# A helical minibinder for a biotin/lipoyl attachment domain

The starting design is a 94-residue minibinder that lays its first and third helices against the strands and loops of its target, a biotin/lipoyl attachment domain and single hybrid motif domain-containing protein from Rhabditida. Every structure and binding outcome here comes from prediction, not measurement.

Target sequence: MTSSTTEISNNIKSFTILSPKPGRIENIKVKKGDLVNEGQELIVIQTMKMQNSLFAIKNGKVKNVNCKVGDTVGEGEILIEIE

Starting design: SEEEIVREARKAYSDFLSLMAKDLKEAKSFDELISKFKQSIKELKRRIKEYAAHEEAQQFYIFAYFTYKNNLKKAKRLRKAARRGKGGLSDMVQ

On binder helix 1, Arg10, Tyr13 and Leu17 face target Pro20, Lys21, Met50, Asn52 and Glu75. On helix 3, Gln59 hydrogen-bonds to the target backbone, while Phe60, Ile62, Phe63 and Phe66 cover a largely hydrophobic surface. Each variant is built from and compared with the working design, the best so far.

## The Met50 contact and the hydrophobic surface

Binder Leu17 rests against target Met50. Does L17F reduce binding? No, predicted binding holds, and the starting design stays. The ring reaches target Met50 and Asn52, but binder Tyr13 stops packing against the latter, so the changes may cancel.

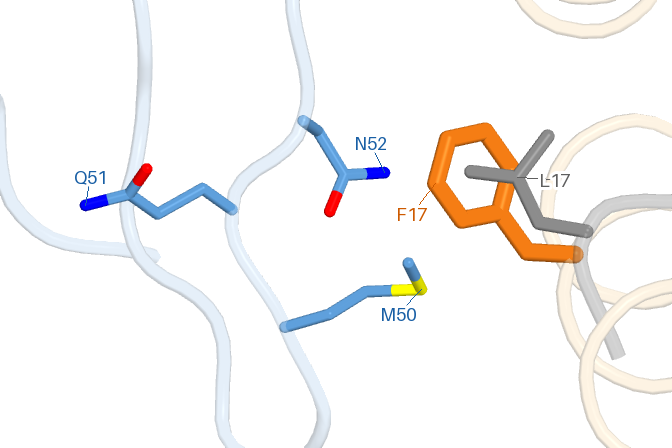
L17F beside target Met50 and Asn52, with the old side chain gray, the new one orange and target residues blue. These views use one predicted model apiece and draw its polar contacts as dashes; the discussion ignores those that don't recur across predictions.

Binder Ile62 touches target Ile57, and binder Phe63 nestles among target Ile17, Leu54 and Phe55. What happens to binding with I62D and F63V? It is predicted to fall sharply, leaving no reliable pose. Adding charge and removing a ring probably both suit this greasy surface poorly.

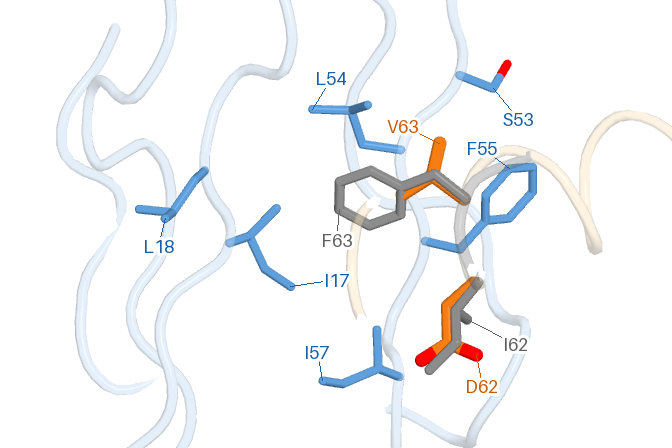
I62D and F63V laid onto the earlier pose, near target Ile17, Leu54, Phe55 and Ile57.

Binder Arg10 touches target Pro20 and forms a salt bridge with target Glu75. Does R10K, with F63M at the hydrophobic surface, make a better or worse binder? A far worse one, by prediction, with no convincing placement. Charge and hydrophobicity survive, so shape may matter at either position.

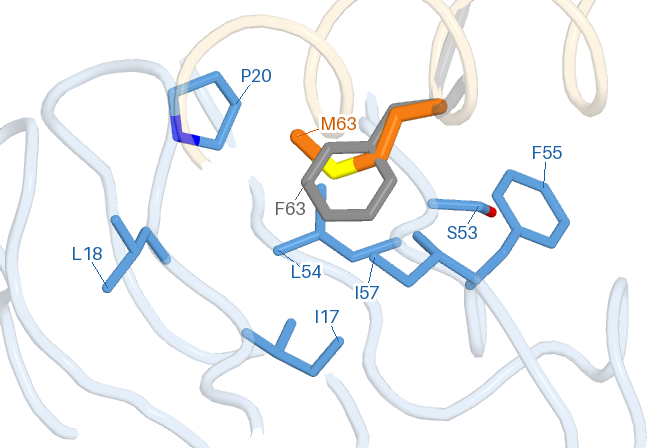
F63M laid onto the earlier pose, near target Ile17, Leu54 and Phe55.

## The Thr16 strand and its surroundings

Binder Gln59 hydrogen-bonds to the backbone of target Thr16 and Leu18. Is Q59E a gain or a loss? A large predicted loss, without a dependable pose. Glutamate has a similar shape, but its charged side chain cannot donate hydrogen bonds, which this strand may require.

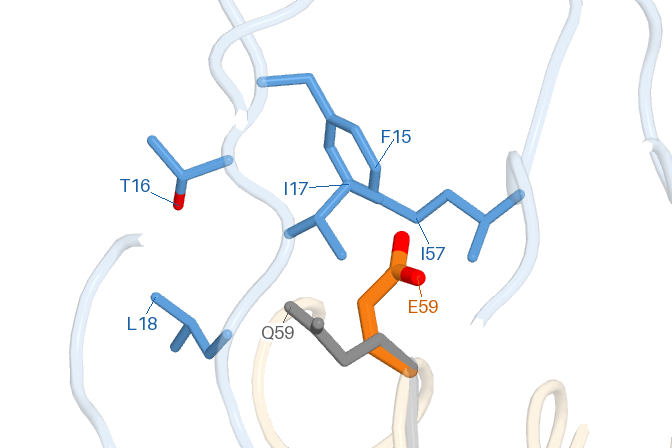
Q59E laid onto the earlier pose, beside target Thr16 and Leu18.

What is the net effect of I62V, which trims the binder side chain touching target Ile57? A gain in predicted binding, so I62V enters the working design. Valine keeps that contact, and binder Glu55 gains a salt bridge with target Lys58. The smaller hydrophobic group may let the helix settle more comfortably.

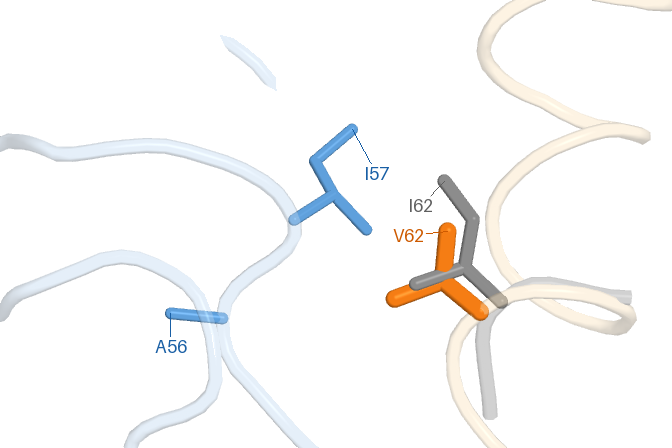
I62V beside target Ala56 and Ile57.

Do R10K and Q59D, at the contacts with target Glu75 and the Thr16 strand, reduce binding? Yes, predicted binding drops steeply, and no trustworthy pose emerges. Neither edit is isolated, but the result agrees with Q59E in suggesting that an acid suits position 59 poorly.

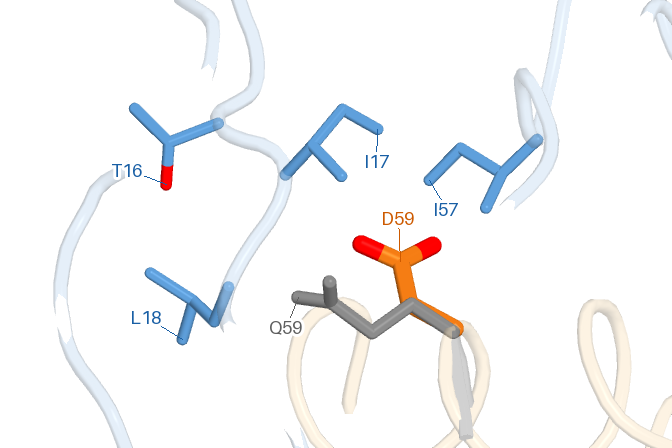
Q59D laid onto the earlier pose, beside target Thr16 and Leu18.

Binder Tyr13 touches target Pro20 and Lys21 and hydrogen-bonds to target Asn52. What happens when Y13R accompanies Q59F at the strand contact? Predicted binding goes down, and the binder sits differently. Its Arg13 reaches target Gly39, Glu41 and Phe55, while its Phe59 lies around target Pro20, Met50 and Leu54. These contacts apparently fail to repay the lost hydrogen bonds.

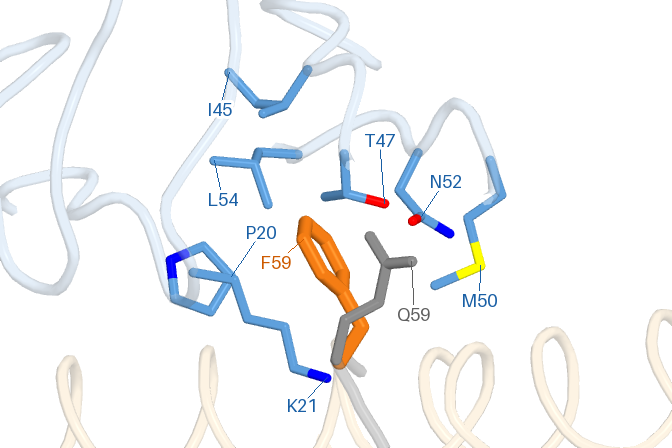
Q59F near target Pro20, Met50 and Leu54, with the old binder laid onto the new pose.

## The surfaces around Phe55 and Pro20

Binder Leu17 now only grazes target Met50 and Asn52, while binder Phe66 covers target Glu38, Gly39 and Phe55. Do L17V and F66A make a better or worse binder? A much worse one in the prediction, with no settled pose. Losing the ring's broad contact is the likelier cause, though the edits are not separated.

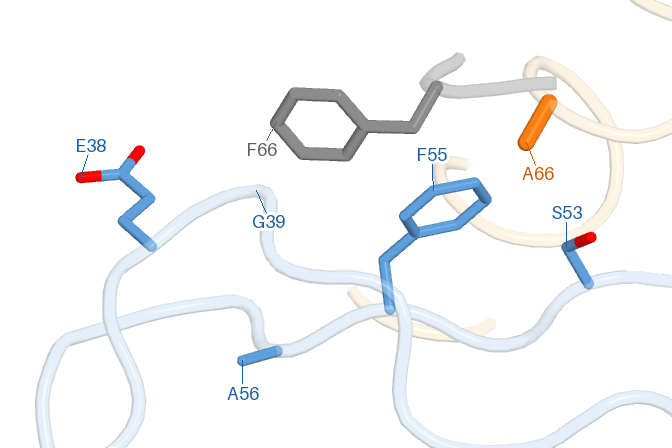
F66A beside target Glu38, Gly39 and Phe55.

L17F enlarges that same lightly engaged leucine, and F63Q replaces the ring against target Ile17, Leu54 and Phe55. Is the pair a gain or a loss? A large predicted gain, and both edits join the working design.

The pose shifts. Binder Phe17 now lies against target Pro20, Lys21, Asn52 and Leu54, while binder Gln63 just brushes target Ile17 and Ile57. Binder Tyr13 and Ser14 gain hydrogen bonds to the target backbone, and binder Arg10 loses its contacts. Since L17F alone made little difference earlier, the edits may cooperate, with one ring taking over beside target Leu54 as the other leaves.

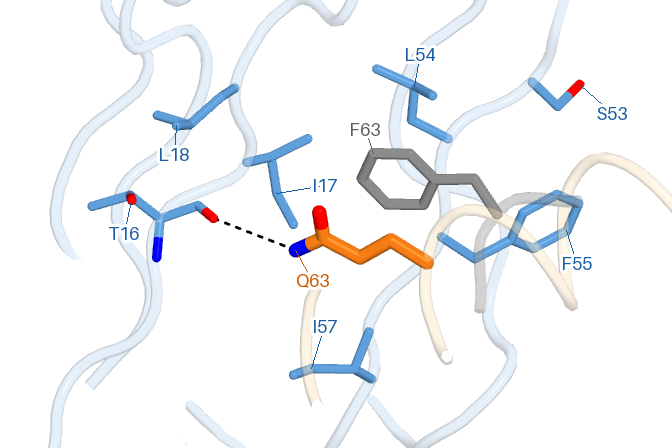
F63Q near target Ile17, Leu54, Phe55 and Ile57.

In this pose, binder Gln59 leans on target Ile57. What is the net effect of Q59F alone? A large loss in computed binding, with no credible placement. The ring may be too bulky here, and the acidic replacements suggest that glutamine's neutrality matters along with its size.

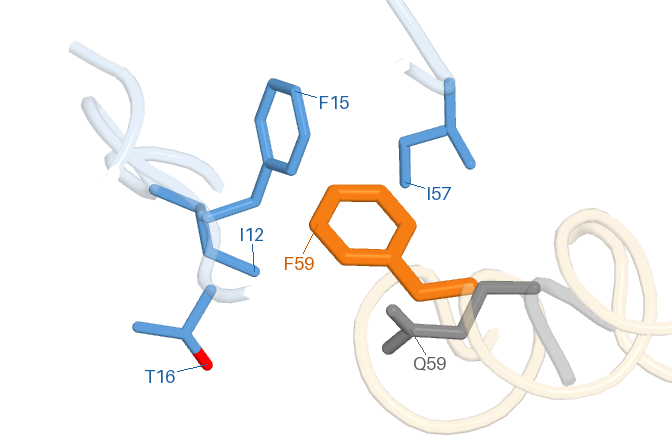
Q59F near target Phe15, Thr16 and Ile57.

Binder Tyr13 now covers target Leu18 and Pro20 and hydrogen-bonds to the former's backbone. Does Y13I reduce binding? Yes, it is predicted to. Isoleucine retains only the Pro20 contact. Binder Gln59 and Gln63 gain hydrogen bonds to the target backbone, but these apparently cannot replace tyrosine's ring and hydroxyl.

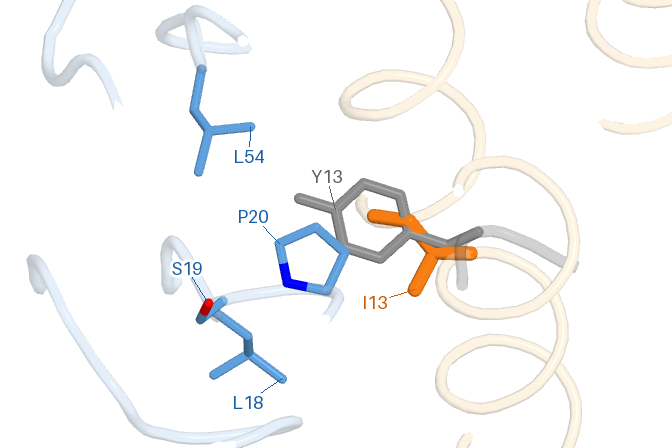
Y13I beside target Leu18 and Pro20.

## The Glu38 loop and the stretch from Lys49 to Asn52

Binder Leu24 touches target Met50, and binder Phe66 meets target Glu38, Gly39, Phe55 and Ile57. What happens with L24A and F66Y? Predicted binding goes up, and both edits are carried forward. Alanine still touches Met50, while tyrosine gives up Ile57 and adds a hydrogen bond to Glu38. A hydroxyl suits that acidic neighbor and may explain the gain, though L24A could contribute.

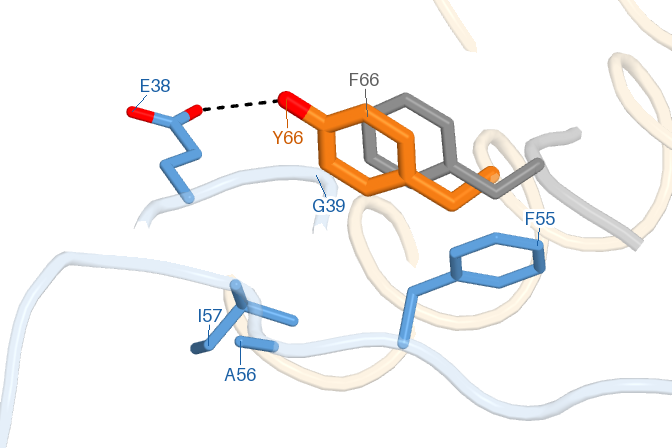
F66Y beside target Glu38, Gly39 and Phe55.

Binder Phe60 rests on target Leu18, and binder Gln94 pairs backbone to backbone with target Lys49. Do F60L and Q94Y make a better or worse binder? Neither; predicted binding stays comparable, and the edits are not kept. Both contacts persist, probably because leucine is still hydrophobic and a backbone bond depends little on the side chain.

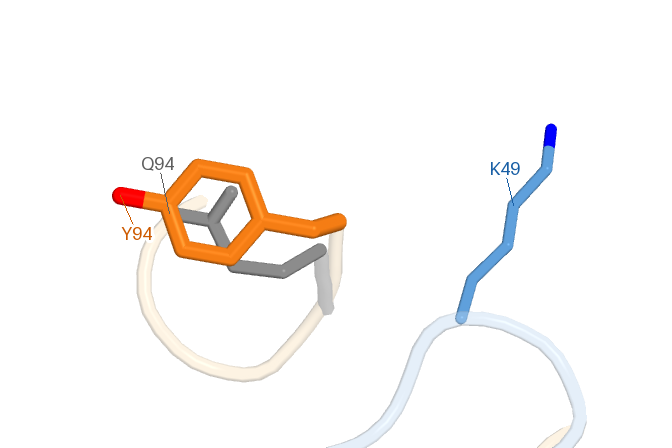
Q94Y beside target Lys49.

Binder Asn71, in helix 3, hydrogen-bonds to target Asn52. Is N71P a gain or a loss? A heavy predicted loss. Proline scarcely reaches Asn52, and binder Met20 and Thr67 lose contacts, although binder Glu55 and Asn70 gain polar ones. Besides removing a hydrogen bond, proline probably distorts the helix.

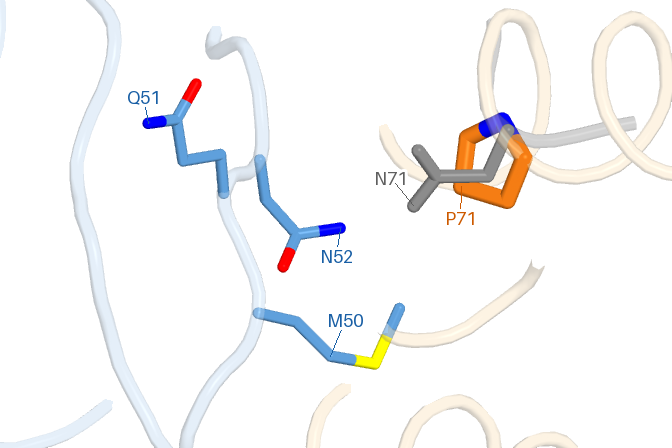
N71P near target Met50, Gln51 and Asn52.

## Around Pro20 and Lys21

Binder Phe17 sits against target Pro20, Asn52 and Leu54, while binder Gln63 bonds to the backbone of target Thr16 and touches target Ile57. What is the net effect of F17W with Q63H? A large loss in modelled binding. Histidine keeps glutamine's contacts, and tryptophan adds target Lys21, Ile45 and Thr47. However, binder Tyr13 and Met20 lose packing, so the larger ring may displace its neighbors. Histidine could share the blame.

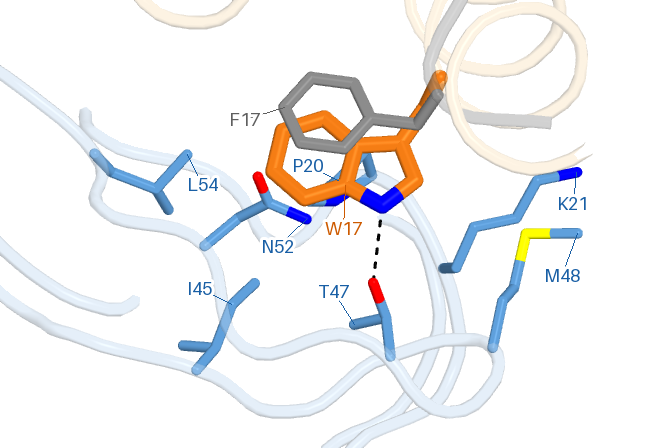
F17W among target Pro20, Ile45, Thr47, Asn52 and Leu54.

Binder Ser14 hydrogen-bonds to target Lys21, Glu75 and the Pro20 backbone, while binder Glu55 now has no steady partner. Do S14T and E55Q reduce binding? No, predicted binding holds, and the working design is unchanged. Threonine rests against target Pro20 and Glu75, and glutamine meets target Asn11, perhaps offsetting the lost hydrogen bonds.

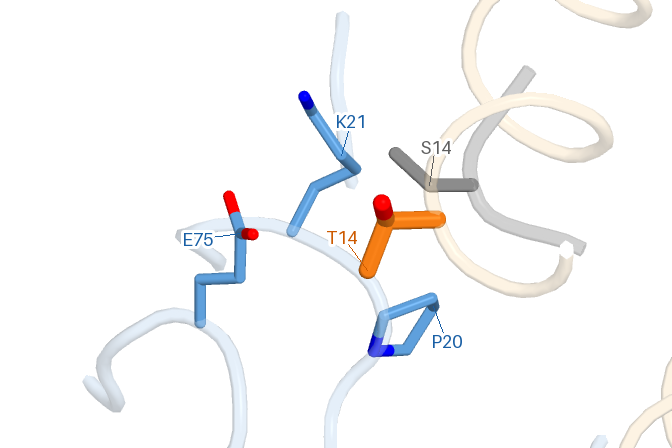
S14T beside target Pro20, Lys21 and Glu75.

## The whole interface

The best design carries L17F, L24A, I62V, F63Q and F66Y. It is predicted to bind far better than the start, with a confidently modelled interface.

Final sequence: SEEEIVREARKAYSDFFSLMAKDAKEAKSFDELISKFKQSIKELKRRIKEYAAHEEAQQFYVQAYYTYKNNLKKAKRLRKAARRGKGGLSDMVQ

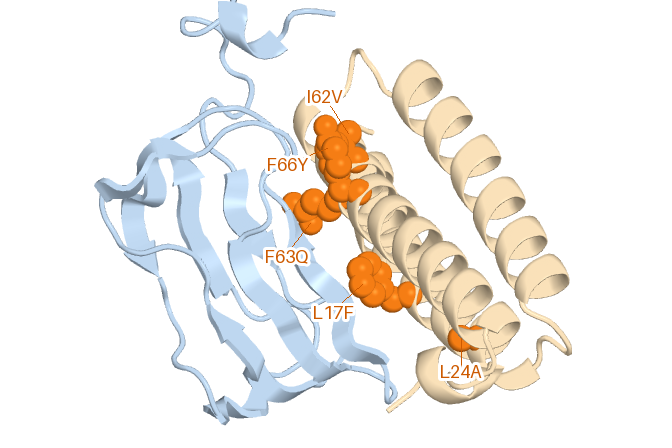
The final complex, with the target pale blue, the binder pale orange and side chains that differ from the start as orange spheres.

On binder helix 1, the predictions favor tyrosine at 13 and phenylalanine at 17 around target Pro20, with a small hydroxyl-bearing residue at 14. On helix 3, they favor glutamine at 59, valine at 62, glutamine at 63 when paired with Phe17, and asparagine at 71 to bond with target Asn52. Tyrosine at 66, favored alongside alanine at 24, both covers target Phe55 and bonds to target Glu38. Position 60 accepts phenylalanine or leucine.

The predictions argue against acids or phenylalanine at 59, isoleucine at 13 and proline at 71. Paired edits also cast doubt on aspartate at 62, alanine at 66 and tryptophan at 17, even though tryptophan touches more of the target.